# Side-chain replacements in a minibinder against an actinomycete monooxygenase

The target is a monooxygenase from Actinomycetes: MYVRIVTFALADLSPEDYTAHAEQIAGAFTAWPGLLSKVWLADPATNTYGGVYVFESRDAAQASRETAVFAGLLDSPHFTELSIREFDVLDGPTAVTGGALTGR

The starting minibinder is: MTRYELLRAILRLHREIAPRFGEDSYFEVMGALDFFDDVGELRELLEILRRARTNDEAFEEFMRIVRRKASQ

Here is the predicted structure of the unmutated complex.
């Protein structure tokens, strides 16, 4: 498994409008090869939003970077302070505490 | 231009032009562009957007093409 954590702040877009857009595009992620899950993040108090992506492999995460959705994340006029970090998963401790990441 | 470079160019140019038409269609276009597999179609879209800088009908043509593709 391979994890991506994305965070950003909203600019010129209300949290309500962002949520509506997220709901509109969420279905597109179900077609991403090798995306096991995505948790959509919100912290209105700090104007911070984002997602936690769980991919089956590093290759699946790499393939997702060639999409218009990923390009739009990078070039969006509505996202500032964009942070993208990716991680391998520590399988041993994750199995003890994080069975939910496997979607089982 | 690669497919990815075309996608970025289209999104950037649409972002530049769309405010003139009072449309907040960025997410709509972003979600639709992944349905275009043909690099030739993407080149045509970029060319249409380049004309849209000075031609309102070209911007509306761009949006019609994108919306039609998304409805397939």

All structures and binding effects here are inferred by computation rather than observed.

## Phe27Thr, Leu33Val and Asp34Tyr

For this mutant, the predicted binding verdict is strongly unfavorable. In the starting design, our first incumbent, binder Phe27 rests against target Leu13, His21, His78 and Phe79, while binder Asp34 hydrogen-bonds to the backbone of target Ala68 and Val69. Binder Leu33 only grazes the target. The mutant cannot be placed reliably, so lost packing and lost hydrogen bonds are both possible explanations.

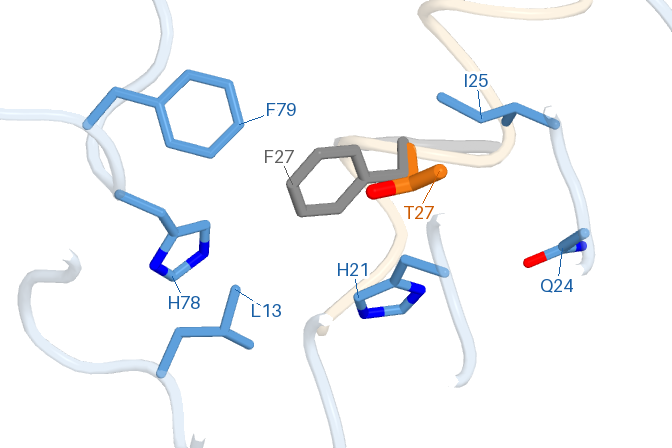
Phe27Thr, laid onto the earlier pose, with the old side chain gray, the new one orange and target residues including Leu13, His21, His78 and Phe79 blue. In every panel, a dashed line is a polar contact in that particular model; a bond that most other predictions lack is treated as absent in the text.

## Leu11Met and Asp34Met

The sequence containing Leu11Met and Asp34Met is predicted to bind much more loosely. Binder Leu11 normally lies against target Ala71. No dependable pose emerges, but methionine at 34 cannot accept backbone hydrogen bonds as a carboxylate does, which may contribute.

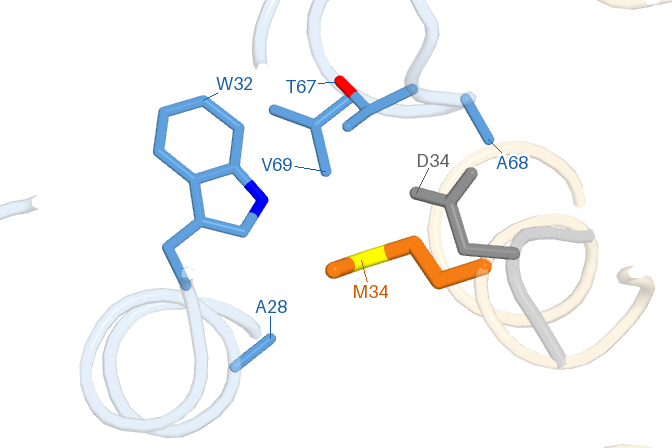
Asp34Met beside target Thr67, Ala68 and Val69.

## Tyr4Lys, Leu7Ile and Arg15Asp

For these replacements, modelled binding is far lower. In the incumbent, Tyr4 contacts target Glu66 and Ala71, Leu7 contacts target Ala68, and Arg15 hydrogen-bonds to the backbone of target Asp75. The mutant's placement is uncertain. An aspartate at 15 might repel target Asp75, although its effect is not isolated.

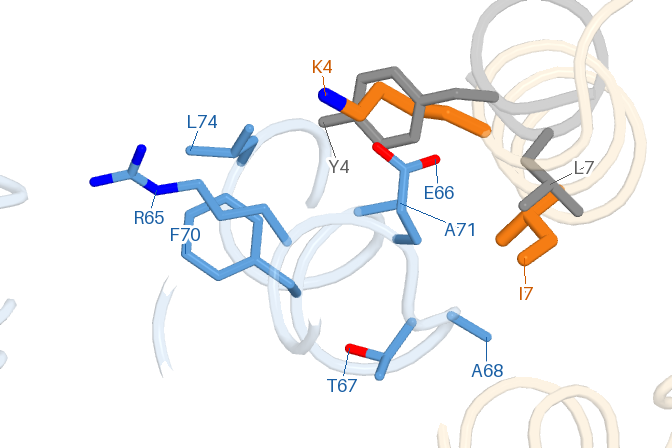
Tyr4Lys and Leu7Ile near target Glu66, Ala68 and Ala71.

## Asp24Glu and Phe27Leu

Predicted affinity after this pair is about unchanged, and the incumbent stays. Glu24, in a binder loop, preserves the hydrogen bond to target His78. Leu27 keeps target His21 and Phe79 but lets go of Leu13 and His78, and binder Tyr26 loses one backbone hydrogen bond. A smaller hydrophobic side chain seems tolerable at 27, at least alongside Glu24.

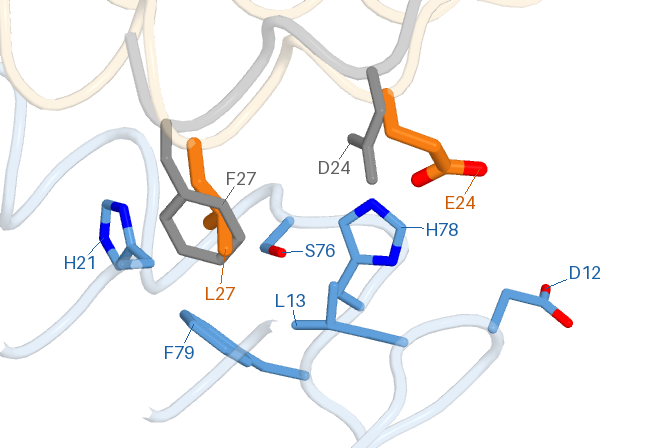
Phe27Leu and Asp24Glu near target His21, His78 and Phe79.

## Asp24Val and Asp34Met

Looking at Asp24Val with Asp34Met, the computed verdict is heavily unfavorable. Both replacements remove a carboxylate that hydrogen-bonds to the target, one at His78 and the other at Ala68 and Val69. Either loss could matter, and there is no trustworthy pose to help separate them.

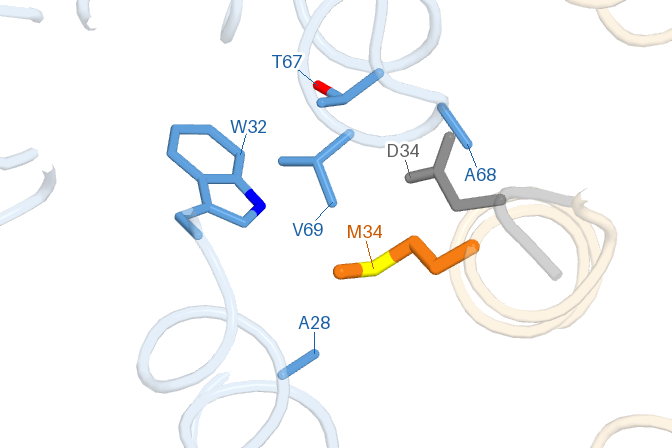
Asp34Met with target Ala28, Trp32 and Thr67 to Val69.

## Arg15Gly and Tyr26Leu

This mutant is expected to bind more loosely. Gly15 gives up arginine's contacts with target Asp75 and Pro77. Binder Tyr26 lies along target Gly72, Ser76 and Pro77 and makes backbone hydrogen bonds there, whereas Leu26 reaches only Ser76. Binder Asp24 and Phe27 also lose target His78, with Asp24 turning to target His21. This end of the interface appears to loosen.

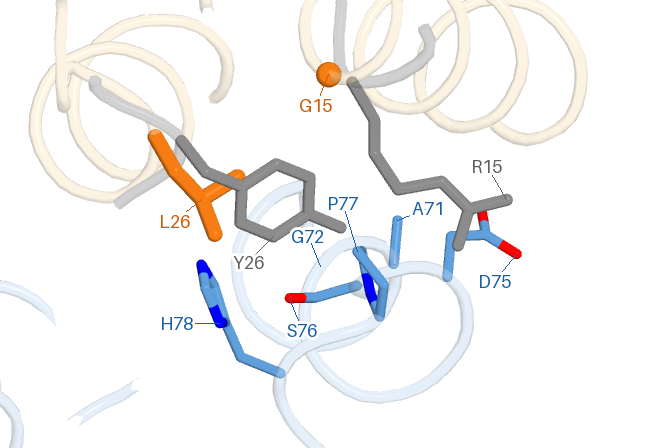
Tyr26Leu and Arg15Gly near target Gly72, Asp75, Ser76 and Pro77.

## Tyr26Val and Asp34Glu

For Tyr26Val with Asp34Glu, predicted binding is lower. The complex is too uncertain to read new contacts from. Glutamate retains the charge at 34, while valine is probably too short to cover the target surface beneath the tyrosine ring, but the pair does not separate these effects.

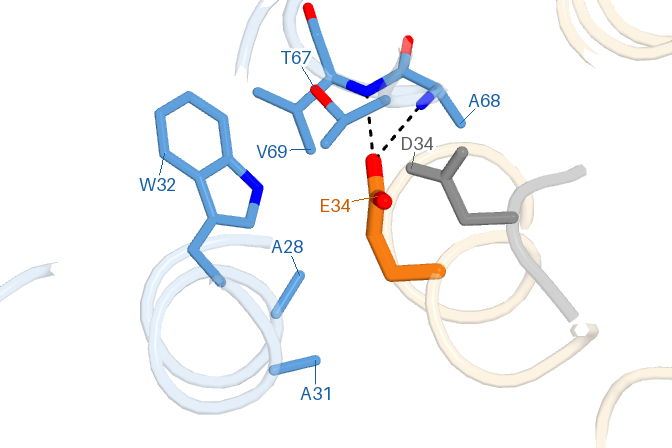
Asp34Glu beside target Thr67, Ala68 and Val69.

## Tyr4Thr, Phe27Tyr and Leu33Val

Modelled affinity after these replacements is greatly reduced. Thr4 removes a ring that touches target Glu66 and Ala71, and Tyr27 adds a hydroxyl to the ring near target Leu13 and Phe79. Either could be costly, as could the poorer helix former valine at 33. No convincing pose is available to decide.

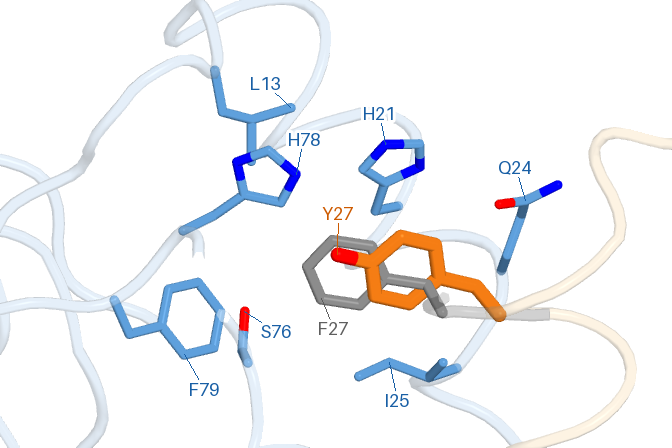
Phe27Tyr among target Leu13, His21, His78 and Phe79.

## Arg8His, Asp24Gly and Phe27His

The predicted verdict on this mutant is unfavorable. Histidine is shorter than arginine and mostly uncharged, so it is unlikely to keep binder Arg8's salt bridge to target Asp75. Gly24 has no side chain to offer target His78, and His27 makes a hydrophobic contact more polar. Without a reliable placement, these remain inferences.

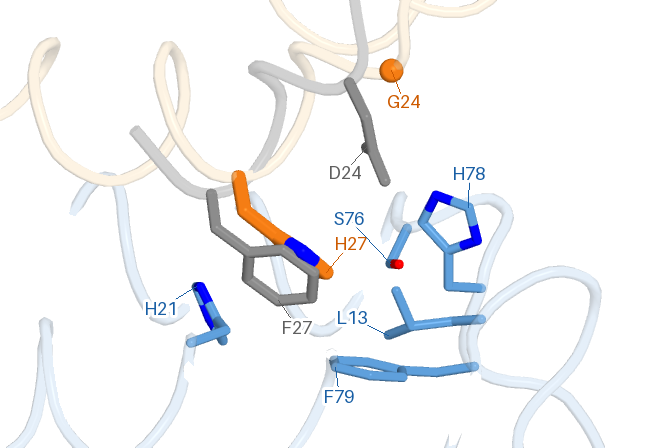
Phe27His and Asp24Gly near target His21, His78 and Phe79.

## Tyr4Phe and Tyr26Phe

The sequence containing Tyr4Phe and Tyr26Phe is predicted to bind much more tightly and becomes the incumbent. Each replacement removes just a hydroxyl. Phe4 keeps target Glu66 and Ala71 and adds Arg65 and Phe70. Phe26 surrenders tyrosine's hydrogen bonds but lies against target Gly72, Asp75, Ser76 and Pro77.

Burying a hydroxyl means stripping away its water, a cost that hydrogen bonds do not always repay. Plain rings may therefore suit these surfaces better, though the gain belongs to the pair.

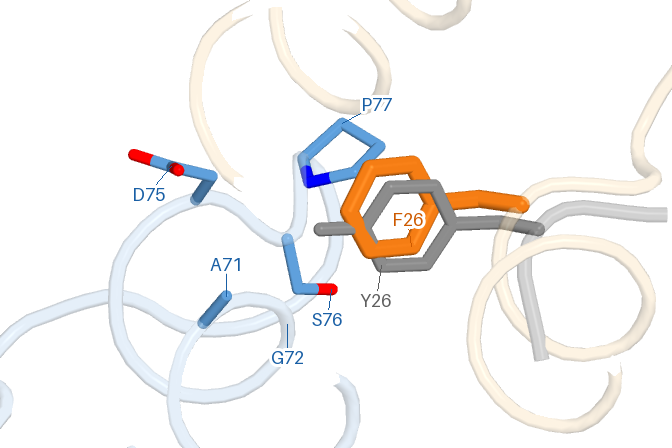
Tyr26Phe against target Gly72, Asp75, Ser76 and Pro77.

## Met30Tyr and Asp34Asn

For this pair, computed binding is far lower than the incumbent's. Tyr30 keeps methionine's contacts with target Val69 and Gly72, adds His21 and Ala68, and hydrogen-bonds to the Val69 backbone. However, Asn34 loses aspartate's backbone hydrogen bonds, and binder Phe26 leaves target Gly72. The bulkier ring may displace its neighbors, or the missing charge may matter. Extra contacts at one position can evidently accompany a poorer prediction overall.

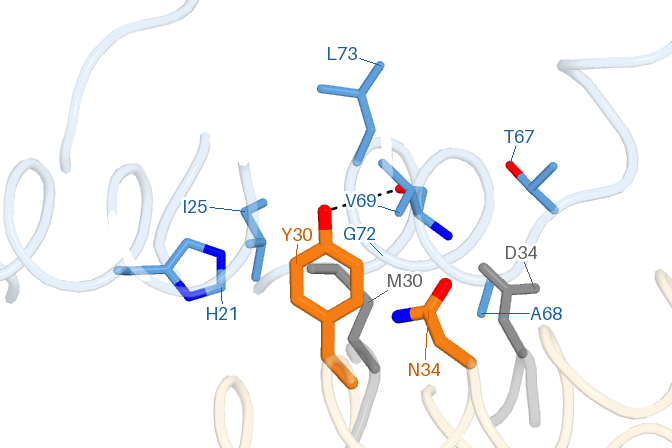
Met30Tyr and Asp34Asn near target His21, Ala68, Val69 and Gly72.

## Asp24Arg and Leu33Gln

Expected affinity after Asp24Arg and Leu33Gln is sharply reduced. Arg24 trades the hydrogen bond to target His78 for a salt bridge and backbone hydrogen bond with target Asp12. Gln33, like leucine, only brushes target Ala68. Farther away, binder Arg3 loses its hydrogen bond to target Glu66, and binder Asp34 loses its bond to target Ala68. The new salt bridge apparently cannot compensate.

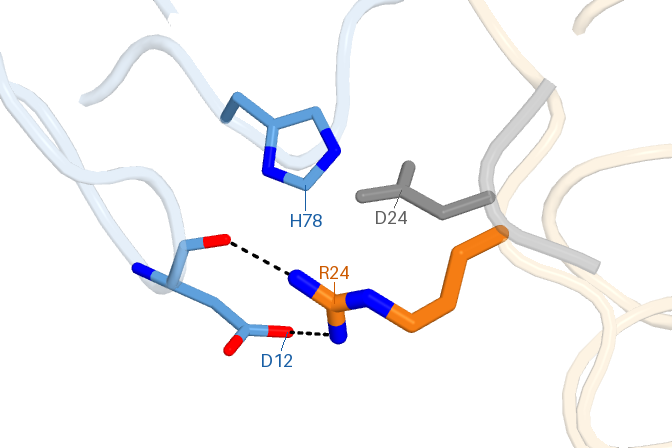
Asp24Arg with target Asp12 and His78.

## Phe26Asn and Asp34Met

Looking at these replacements, the modelled verdict is strongly unfavorable. Asn26 makes no lasting contact where the ring covered target Gly72 and Asp75 to Pro77. Met34 reaches target Ala28 and Trp32 as well as Thr67 to Val69, but forms no backbone hydrogen bonds. Its broader packing seems insufficient to offset the losses at both positions.

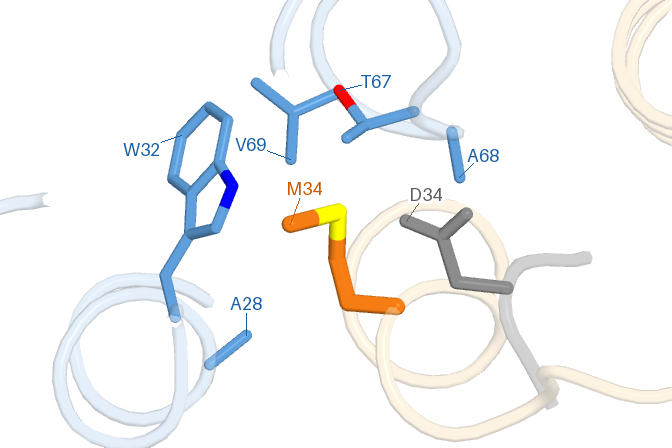
Asp34Met against target Ala28, Trp32, Thr67, Ala68 and Val69.

## Arg3Glu, Phe4Asn and Asp34Phe

This mutant is predicted to bind far more loosely. Glu3 puts a negative charge where arginine bonded to the backbone of target Glu66, Asn4 removes the ring beside target Phe70 and Ala71, and Phe34 removes the carboxylate. Any of these could explain the outcome, and the model finds no credible arrangement.

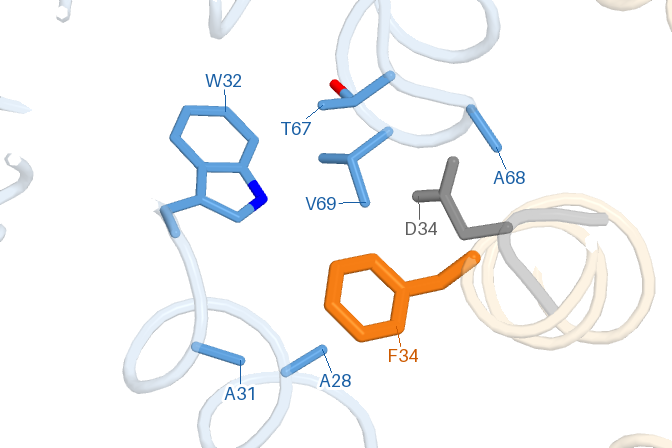
Asp34Phe near target Trp32, Thr67, Ala68 and Val69.

## Leu7Met, Asp34Glu and Thr54Glu

For these replacements, predicted binding is higher, and the mutant takes over as incumbent. Met7 extends leucine's contact with target Ala68 to Thr67. Glu34 keeps the backbone hydrogen bonds to target Ala68 and Val69, although it no longer touches Thr67. Position 54, in the binder's third helix, stays off the interface, and binder Arg3 loses its bond to target Glu66.

Wider packing at 7 may help, but no replacement is isolated. Glutamate is evidently acceptable at 34 here, which suggests that Tyr26Val drove the earlier decline when paired with it.

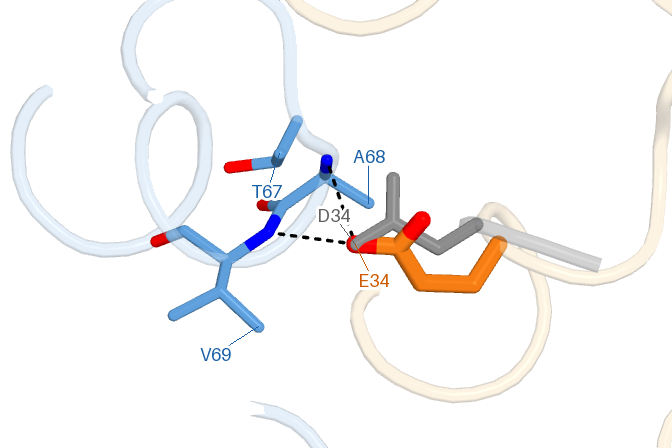
Asp34Glu next to target Thr67, Ala68 and Val69.

## Met7Phe and Asp37Glu

Computed affinity after Met7Phe and Asp37Glu is improved, so both enter the incumbent. Phe7 touches the same target residues as methionine, Thr67 and Ala68, and binder loop position 37 makes no persistent contact before or after. The contacts alone do not explain the gain, though a rigid ring might fit more snugly than a flexible chain.

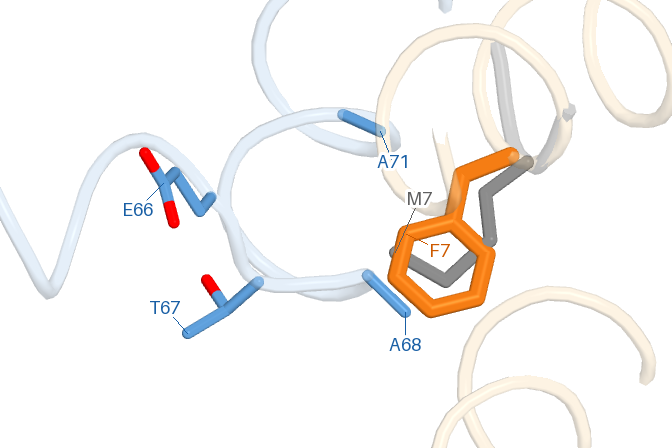
Met7Phe near target Glu66, Thr67, Ala68 and Ala71.

## Arg8Leu and Phe26Leu

The predicted verdict on this pair is heavily unfavorable. Leu8 still touches target Ala71 and Asp75 but loses Leu74 and the salt bridge, even as binder Arg15 forms its own with target Asp75. Leu26 only skims target Ser76 and His78. Binder Asp24 and Phe27 lose target His78, as in the earlier Leu26 mutant, suggesting that a ring at 26 helps seat its neighbors.

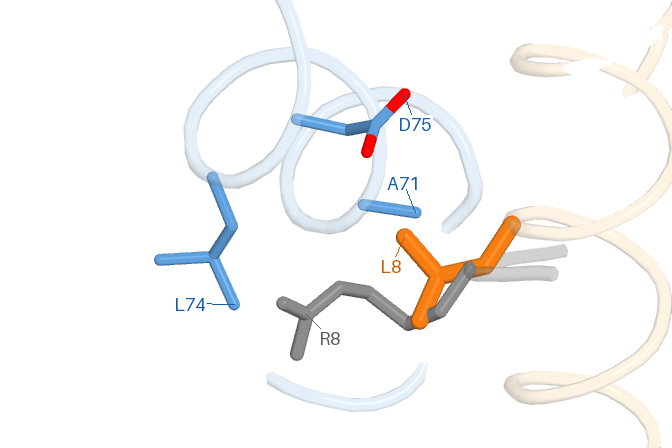
Arg8Leu beside target Ala71, Leu74 and Asp75.

## The final design

The best design is the Met7Phe and Asp37Glu mutant, with a confidently modelled interface and far better predicted binding than the start. Altogether it carries Tyr4Phe, Leu7Phe, Tyr26Phe, Asp34Glu, Asp37Glu and Thr54Glu.

Its sequence is: MTRFELFRAILRLHREIAPRFGEDSFFEVMGALEFFEDVGELRELLEILRRARENDEAFEEFMRIVRRKASQ

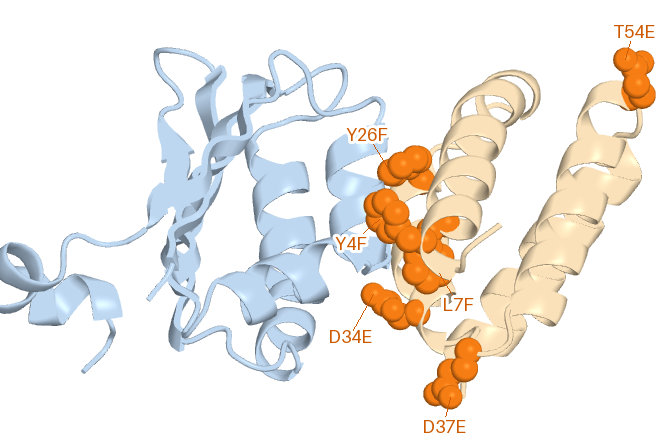
The whole final complex, with the target pale blue, the binder pale orange and side chains that differ from the start as orange spheres.

## What this target wants from a binder

The predictions favor hydrophobic coverage of the target's stretch from Arg65 to Phe79. On the binder's first helix, Phe4 meets target Arg65, Glu66, Phe70 and Ala71, Phe7 covers Thr67 and Ala68, and Leu11 rests on Ala71. On its second helix, Phe26 covers target Gly72 and Asp75 to Pro77, while Met30 meets Ile25, Val69 and Gly72. Binder position 27 suits phenylalanine, or possibly leucine, against target His21 and Phe79.

Around this packing, the predictions favor arginines at binder positions 8, 12 and 15 facing target Asp75, a carboxylate at 24 for target His78, and another at 34 for the backbone around target Ala68.

They disfavor mutants with small or polar replacements for the rings at 4 and 27, non-aromatic residues at 26, or no acid at 24 or 34. Because every mutant combines replacements, these preferences are inferred from combinations and remain untested one at a time.